The target is an (S)-ureidoglycine aminohydrolase cupin domain-containing protein from Microbacterium.

Target sequence: MTAPVRPVHLPGPAALPLGPATVRADALTEGFREAEREDHLDLLNGLEVGVWEGTAGRFPARRDGYSEVCQILGGRATLHTDGGEPVELRAGDTIVMPTGWSGRWELHEPLRKLYVIVHDRRSPRGESSEVP

The site spans strands and adjoining loops. It includes acidic residues (Glu36, Glu38, Asp42, Glu48), aliphatic ones (Leu41, Leu43, Leu44, Ile117), the rings of Tyr66, Tyr115 and His119, and a loop around Pro124.

The binder is a nanobody, numbered sequentially along its chain, and starts as: QVQLQESGGGLVQAGGSLRLSCAASGFTVSKHAMGWYRQAPGKEREFVAAINKSGSTEYADSVKGRFTISRDNAKNTVYLQMNSLKPEDTAVYYCAAYVPPNGSREFYWGQGTQVTVSS

Predicted complex (target, then binder):
Amino acid sequence: MTAPVRPVHLPGPAALPLGPATVRADALTEGFREAEREDHLDLLNGLEVGVWEGTAGRFPARRDGYSEVCQILGGRATLHTDGGEPVELRAGDTIVMPTGWSGRWELHEPLRKLYVIVHDRRSPRGESSEVP
Amino acid sequence: QVQLQESGGGLVQAGGSLRLSCAASGFTVSKHAMGWYRQAPGKEREFVAAINKSGSTEYADSVKGRFTISRDNAKNTVYLQMNSLKPEDTAVYYCAAYVPPNGSREFYWGQGTQVTVSS
């Protein structure tokens, strides 16, 4: 008999400890740091759930081959969509970045979010690994 | 720079076994989800097996109980043990790494290794 399928529980995600903070190389703000924890990654079904945190600053972002739901747990930000109108975000807000979205985040203060990512399950996107 | 190199494919009779290897460089396999996918001629690439950072595993229904994914962290290598092979398992097998850069969630693929199961 196989083991039962179990839920993944994120108790109080606003306060959960994250992994080590690292400098984000593509940030538009010098020294921008981010951290995350990956609570669930299901490659068979293309589902990823975790918590992310960043310092104040700006960075570009895109969602190629996946969509992302973010629940803002703390902080304030402006989400800038390429070719579109900005969205102001604060704790309690939910934002969905559909597949193909491109833009940037502008964090006005440290911000923490719960994220849910849904990948394209039929043919996960990617390229052959690069040869040096 | 991420590199994945599969090996261990070949021709085998139905009911036989093969072990595929995926040697990785440019990252540490135990810090990422790793997997195997396969593609038969005229078909879409399909999921076979995965091992995540914690070591927990997932399998497609068609291979469950016959295939086992594992890793050897000292060799930075992932394996797929394939037992009770069937002609339907004939495909090119690809190693995959989920190594997301910031702001992007992408897979990296090896070049593939051919597995042919004769009846």

All structures and outcomes here are computed, with each candidate judged by a score for its modelled interface and none by experiment.

## Candidate 1: Arg105 to His

The binder's Arg105, in CDR3, forms salt bridges with target Glu36 and Glu48 and rests against Tyr66 and Ile117. With His in its place, the candidate is inferior by the score. No reliable pose emerges, but histidine's shorter reach and largely neutral ring may suit the glutamates poorly. Arg stays.

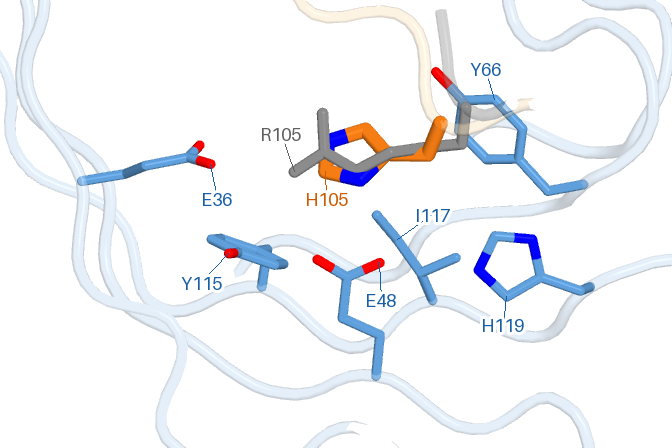
Arg105 to His near target Glu36, Glu48 and Tyr66, with the old side chain gray, the new one orange and target residues blue. Throughout, dashed lines are the polar contacts of just the one model drawn; the discussion ignores those that don't recur across predictions.

## Candidate 2: Tyr108 to Arg

Tyr108 in CDR3 only grazes target Glu127 and Ser129. The predicted effect of Arg is neutral, and Tyr is kept. Arg merely brushes Glu127, suggesting a peripheral position, while binder Tyr98 gains contact with target Leu43.

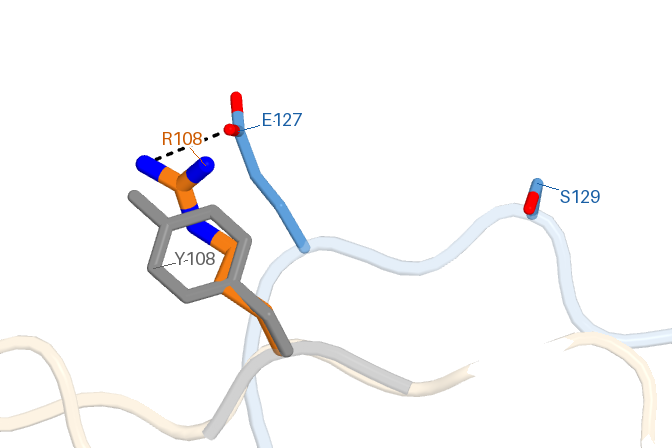
Tyr108 to Arg, with target Glu127 and Ser129.

## Candidate 3: Tyr98 to Phe

Tyr98 in CDR3 lies against target Leu41, Glu48 and His119, hydrogen bonding to Glu48 and His119. On mutation to Phe, the modelled interface deteriorates sharply, so Tyr stays. The new pose is uncertain, but Phe lacks only the hydroxyl, which points to that group's hydrogen bonds as important.

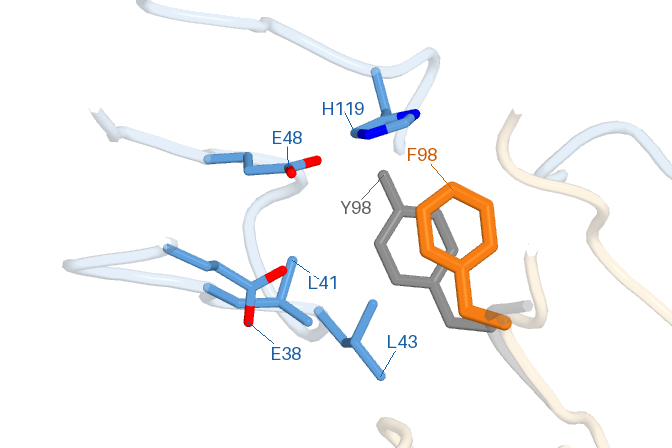
Tyr98 to Phe, laid onto the earlier design's pose, with target Leu41, Glu48 and His119.

## Candidate 4: Ser104 to Gln

Ser104 in CDR3 scarcely reaches target Tyr66. The Gln candidate is superior by the score and becomes the best design so far. Gln settles against target Arg62, probably because its length spans a gap that serine cannot.

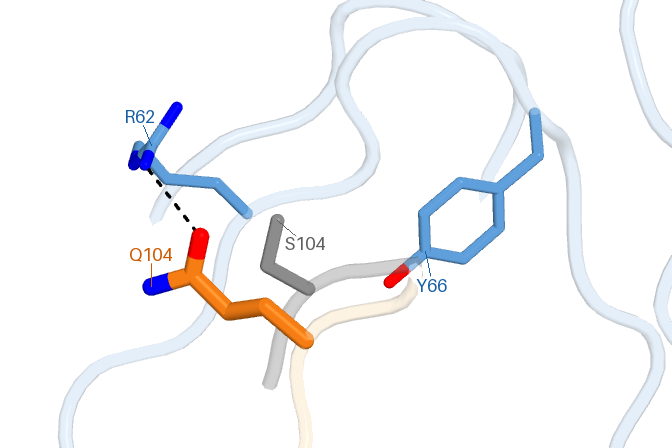
Ser104 to Gln, with target Arg62 and Tyr66.

## Candidate 5: Phe107 to His

Phe107 in CDR3 sits among target Leu43, His119 and Pro124. The predicted effect of His is strongly negative, and Phe is retained. There is no dependable pose to inspect, though a smaller, polar ring plausibly fits this largely nonpolar patch less well.

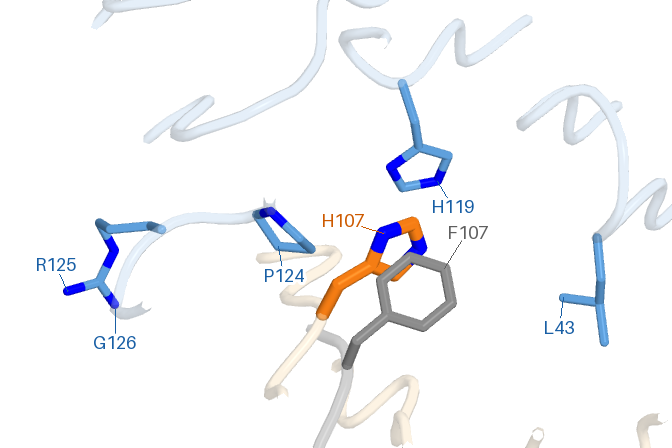
Phe107 to His, with target Leu43, His119 and Pro124.

## Candidate 6: Arg105 to His, beside Gln104

In the Gln104 design, binder Arg105 pairs with target Glu36 and Glu48, contacts Tyr66 and Ile117, and hydrogen bonds to Tyr115. The His candidate is far inferior by the score and is dropped. His still packs into the site, but offers the glutamates hydrogen bonds in place of salt bridges, suggesting that charge matters. A new salt bridge from binder Glu44 to target Arg122 does not compensate.

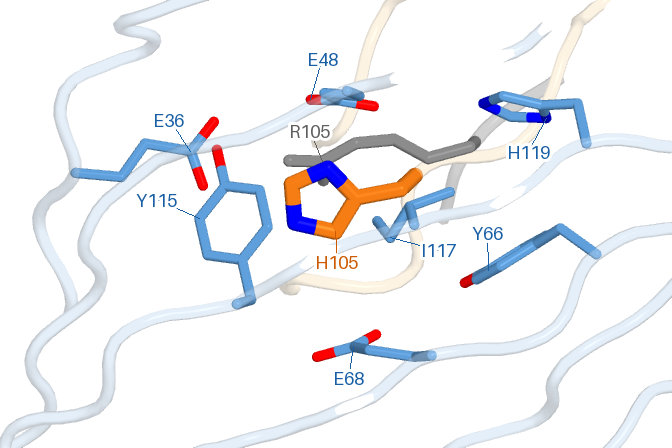
Arg105 to His, with target Glu36, Glu48, Tyr66 and Tyr115.

## Candidate 7: Glu58 to Gln

Glu58 in CDR2 holds its negative charge close to that of target Asp42. With Gln, the modelled interface improves, and the mutation is carried forward. Gln hydrogen bonds to Asp42 and the backbone of target Leu43 and Leu44, while binder Asn52 gains a hydrogen bond to the backbone of target Leu41. The neutral amide likely relieves repulsion while keeping the same reach.

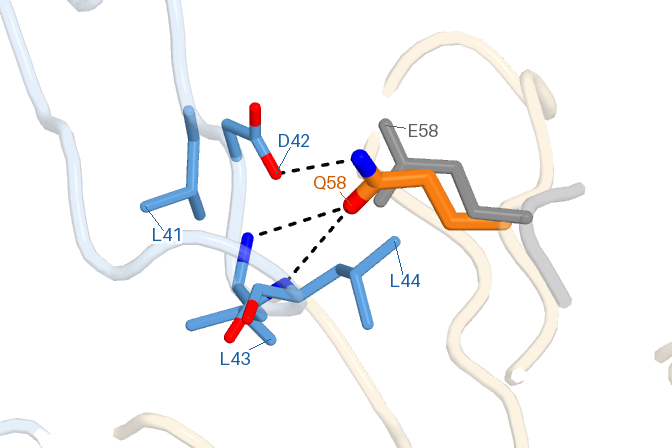
Glu58 to Gln, with target Asp42, Leu43 and Leu44.

## Candidate 8: Ala50 to Trp

Ala50 in CDR2 touches target Leu43. The predicted effect of Trp is negative, so Ala remains. Trp also touches Leu43, but binder Phe47 loses its own contact with that leucine. The bulky ring seems to crowd out a neighbor without finding new partners.

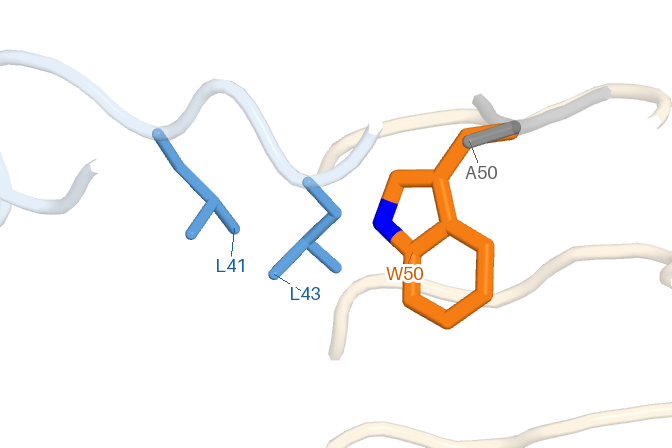
Ala50 to Trp, with target Leu41 and Leu43.

## Candidate 9: Pro100 to Lys

Pro100 in CDR3 has no lasting contact with the target. The Lys candidate is far superior by the score and becomes the best design so far. Lys forms salt bridges with target Glu36, Glu38 and Glu48, and binder Asn102 gains hydrogen bonds to the backbone of target Ala25 and Asp26. Charge complementarity is the likely cause, although removing proline may also let the loop adjust.

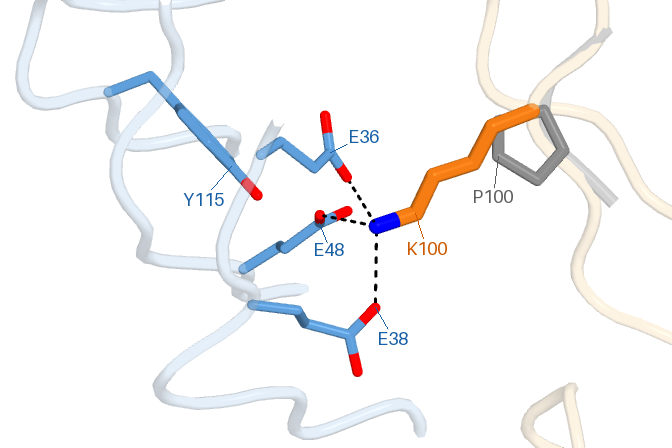
Pro100 to Lys, with target Glu36, Glu38 and Glu48.

## Candidate 10: Lys100 to Tyr

Binder Lys100, now paired with target Glu36, Glu38 and Glu48, is exchanged for Tyr. The modelled interface deteriorates, and Lys is kept. Tyr only skims Glu36 and Glu38, which supports the idea that lysine's charge contributes beyond the removal of proline.

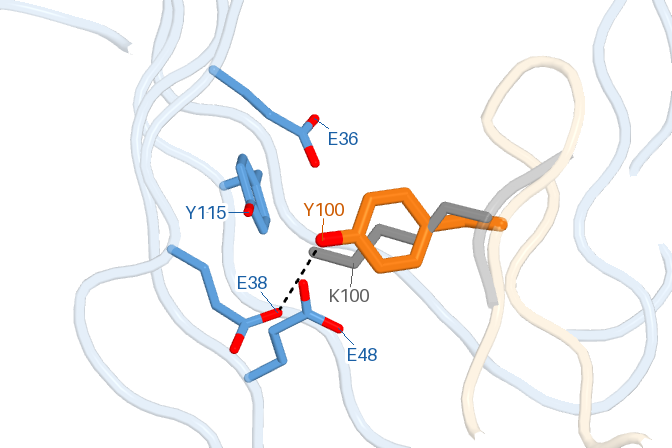
Lys100 to Tyr, with target Glu36, Glu38 and Glu48.

## Candidate 11: Arg105 to Gly

Binder Arg105 still bridges target Glu36 and Glu48 and contacts Tyr66, Tyr115, Ile117 and His119. Mutation to Gly has a strongly negative predicted effect and is discarded. Gly makes no stable contact, the pose shifts, and binder Asn102 loses its bonds to the backbone of target Ala25 and Asp26. The arginine appears to anchor the surrounding loop.

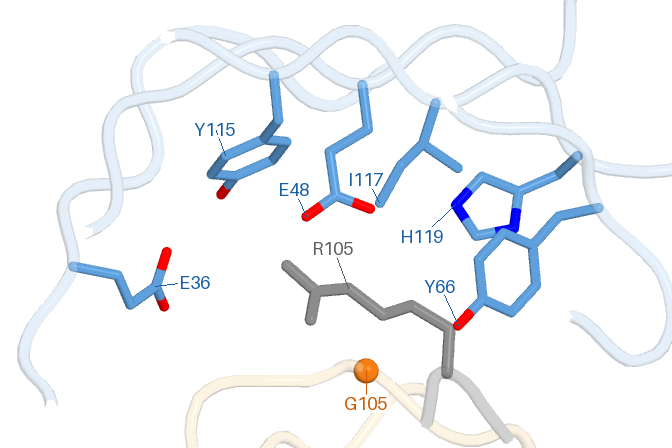
Arg105 to Gly, with target Glu36, Glu48, Tyr66 and Ile117.

## Candidate 12: Asn102 to Val

Asn102 in CDR3 lies against target Arg24 and Asp26, with a backbone hydrogen bond to Arg24 and further bonds to the backbone of Ala25 and Asp26. Val is inferior by the score, so Asn stays. The packing survives but the hydrogen bonds vanish, suggesting that this target loop prefers a polar partner.

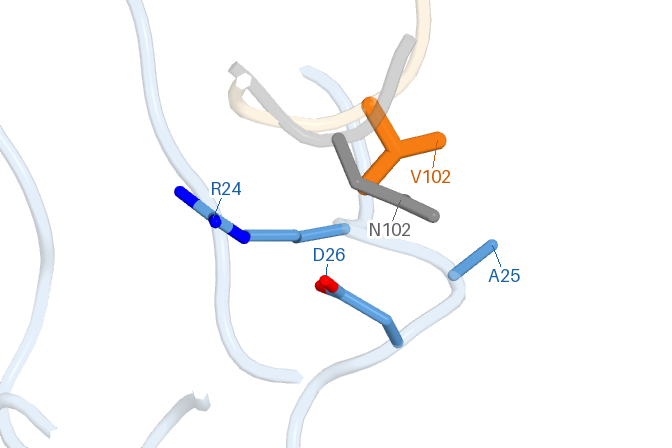
Asn102 to Val, with target Arg24, Ala25 and Asp26.

## Candidate 13: Gln104 to Arg

Binder Gln104 now rests on target Arg62 and Tyr66, hydrogen bonding to Tyr66 and the backbone of Asp64. With Arg, the modelled interface is essentially unchanged in quality, and Gln is retained. Arg keeps only the packing against Arg62, so length may matter more here than the hydrogen bonds.

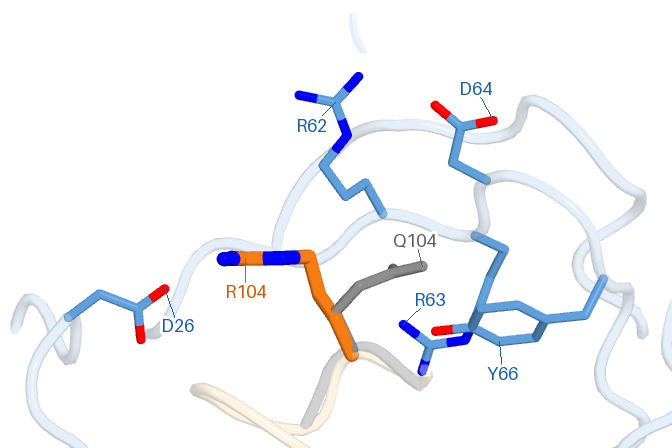
Gln104 to Arg, with target Arg62, Asp64 and Tyr66.

## Candidate 14: Arg105 to Met

Binder Arg105 combines salt bridges to target Glu36 and Glu48 with packing against Tyr66, Ile117 and His119. The Met candidate is far inferior by the score and is set aside. Met preserves contact with Tyr66 and His119 but forms no salt bridges, and binder Tyr98 loses its hydrogen bond to target His119. A long, uncharged chain is apparently not enough.

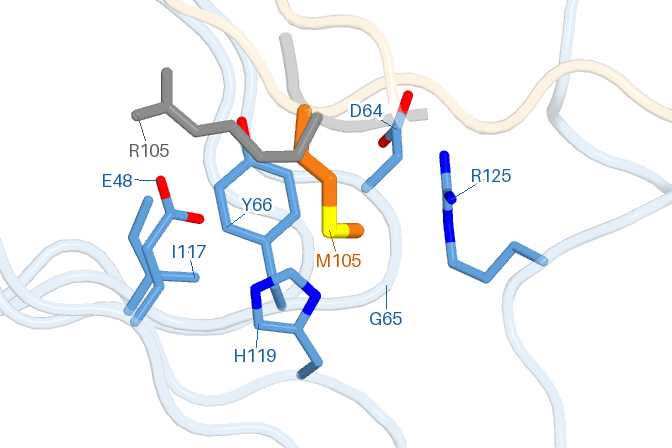
Arg105 to Met, with target Glu48, Tyr66 and His119.

## Candidate 15: Tyr98 to Ile

Binder Tyr98 contacts target Leu41, Leu43 and His119 and hydrogen bonds to Glu48 and His119. With Ile, the modelled interface deteriorates greatly, so Tyr remains. Ile touches Leu43 and His119 without hydrogen bonding, and binder Lys100 trades its salt bridges with target Glu38 and Glu48 for one with Glu34. As with Phe, the missing hydroxyl is a likely cause.

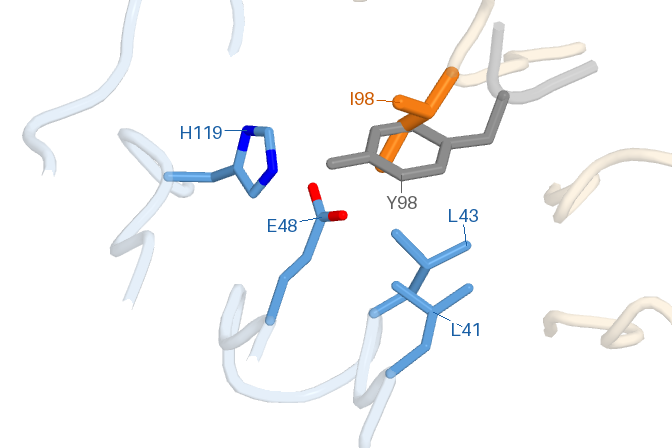
Tyr98 to Ile, with target Leu41, Leu43, Glu48 and His119.

## Candidate 16: Arg105 to Asp

Binder Arg105, the partner of target Glu36 and Glu48, is changed to Asp. The predicted effect is strongly negative, and Arg is kept. Asp brings a like charge close to Glu48, the pose moves, and binder Phe107 and Trp109 lose contact with target Pro124. Repulsion probably compounds the loss of the salt bridges.

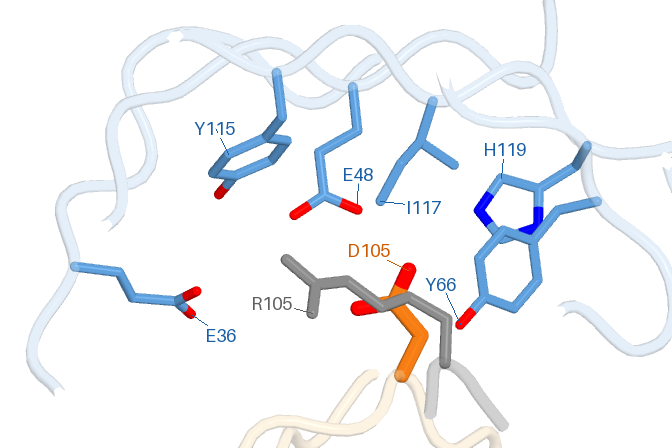
Arg105 to Asp, with target Glu36, Glu48 and Tyr66.

## The resulting design

The best design overall is candidate 9, which carries Glu58 to Gln, Pro100 to Lys and Ser104 to Gln. It is far superior to the start by the score, and its interface is predicted with confidence.

Final sequence: QVQLQESGGGLVQAGGSLRLSCAASGFTVSKHAMGWYRQAPGKEREFVAAINKSGSTQYADSVKGRFTISRDNAKNTVYLQMNSLKPEDTAVYYCAAYVKPNGQREFYWGQGTQVTVSS

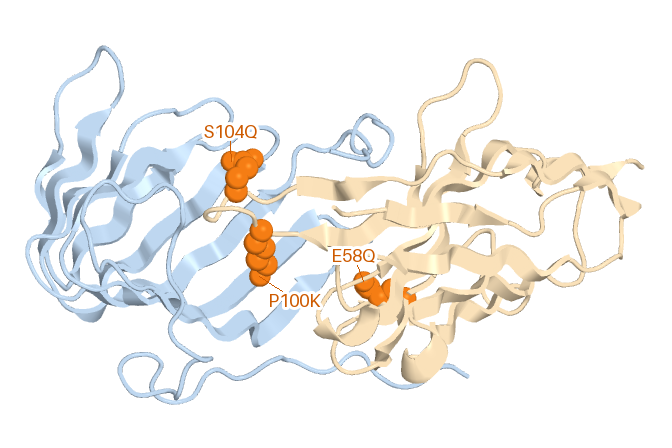
The final complex, with the target pale blue, the binder pale orange and side chains that differ from the start as orange spheres.

The predictions favor a binder that meets target Glu36, Glu38 and Glu48 with long, positive side chains, here Lys100 and Arg105. They also favor binder Tyr98, whose hydroxyl can reach target Glu48 and His119, and binder Phe107, a nonpolar ring against target Leu43 and Pro124. Framework residues Tyr37, Phe47 and Trp109 add packing, though no mutation tests them.

Around this core, the modelled interface prefers neutral amides at binder positions 58 and 102, a long side chain at 104 and a small one at 50. The predictions argue against neutral or acidic replacements at 105, loss of the charge at 100 or the hydroxyl at 98, a polar ring at 107, a nonpolar side chain at 102, bulk at 50, and a negative charge facing target Asp42.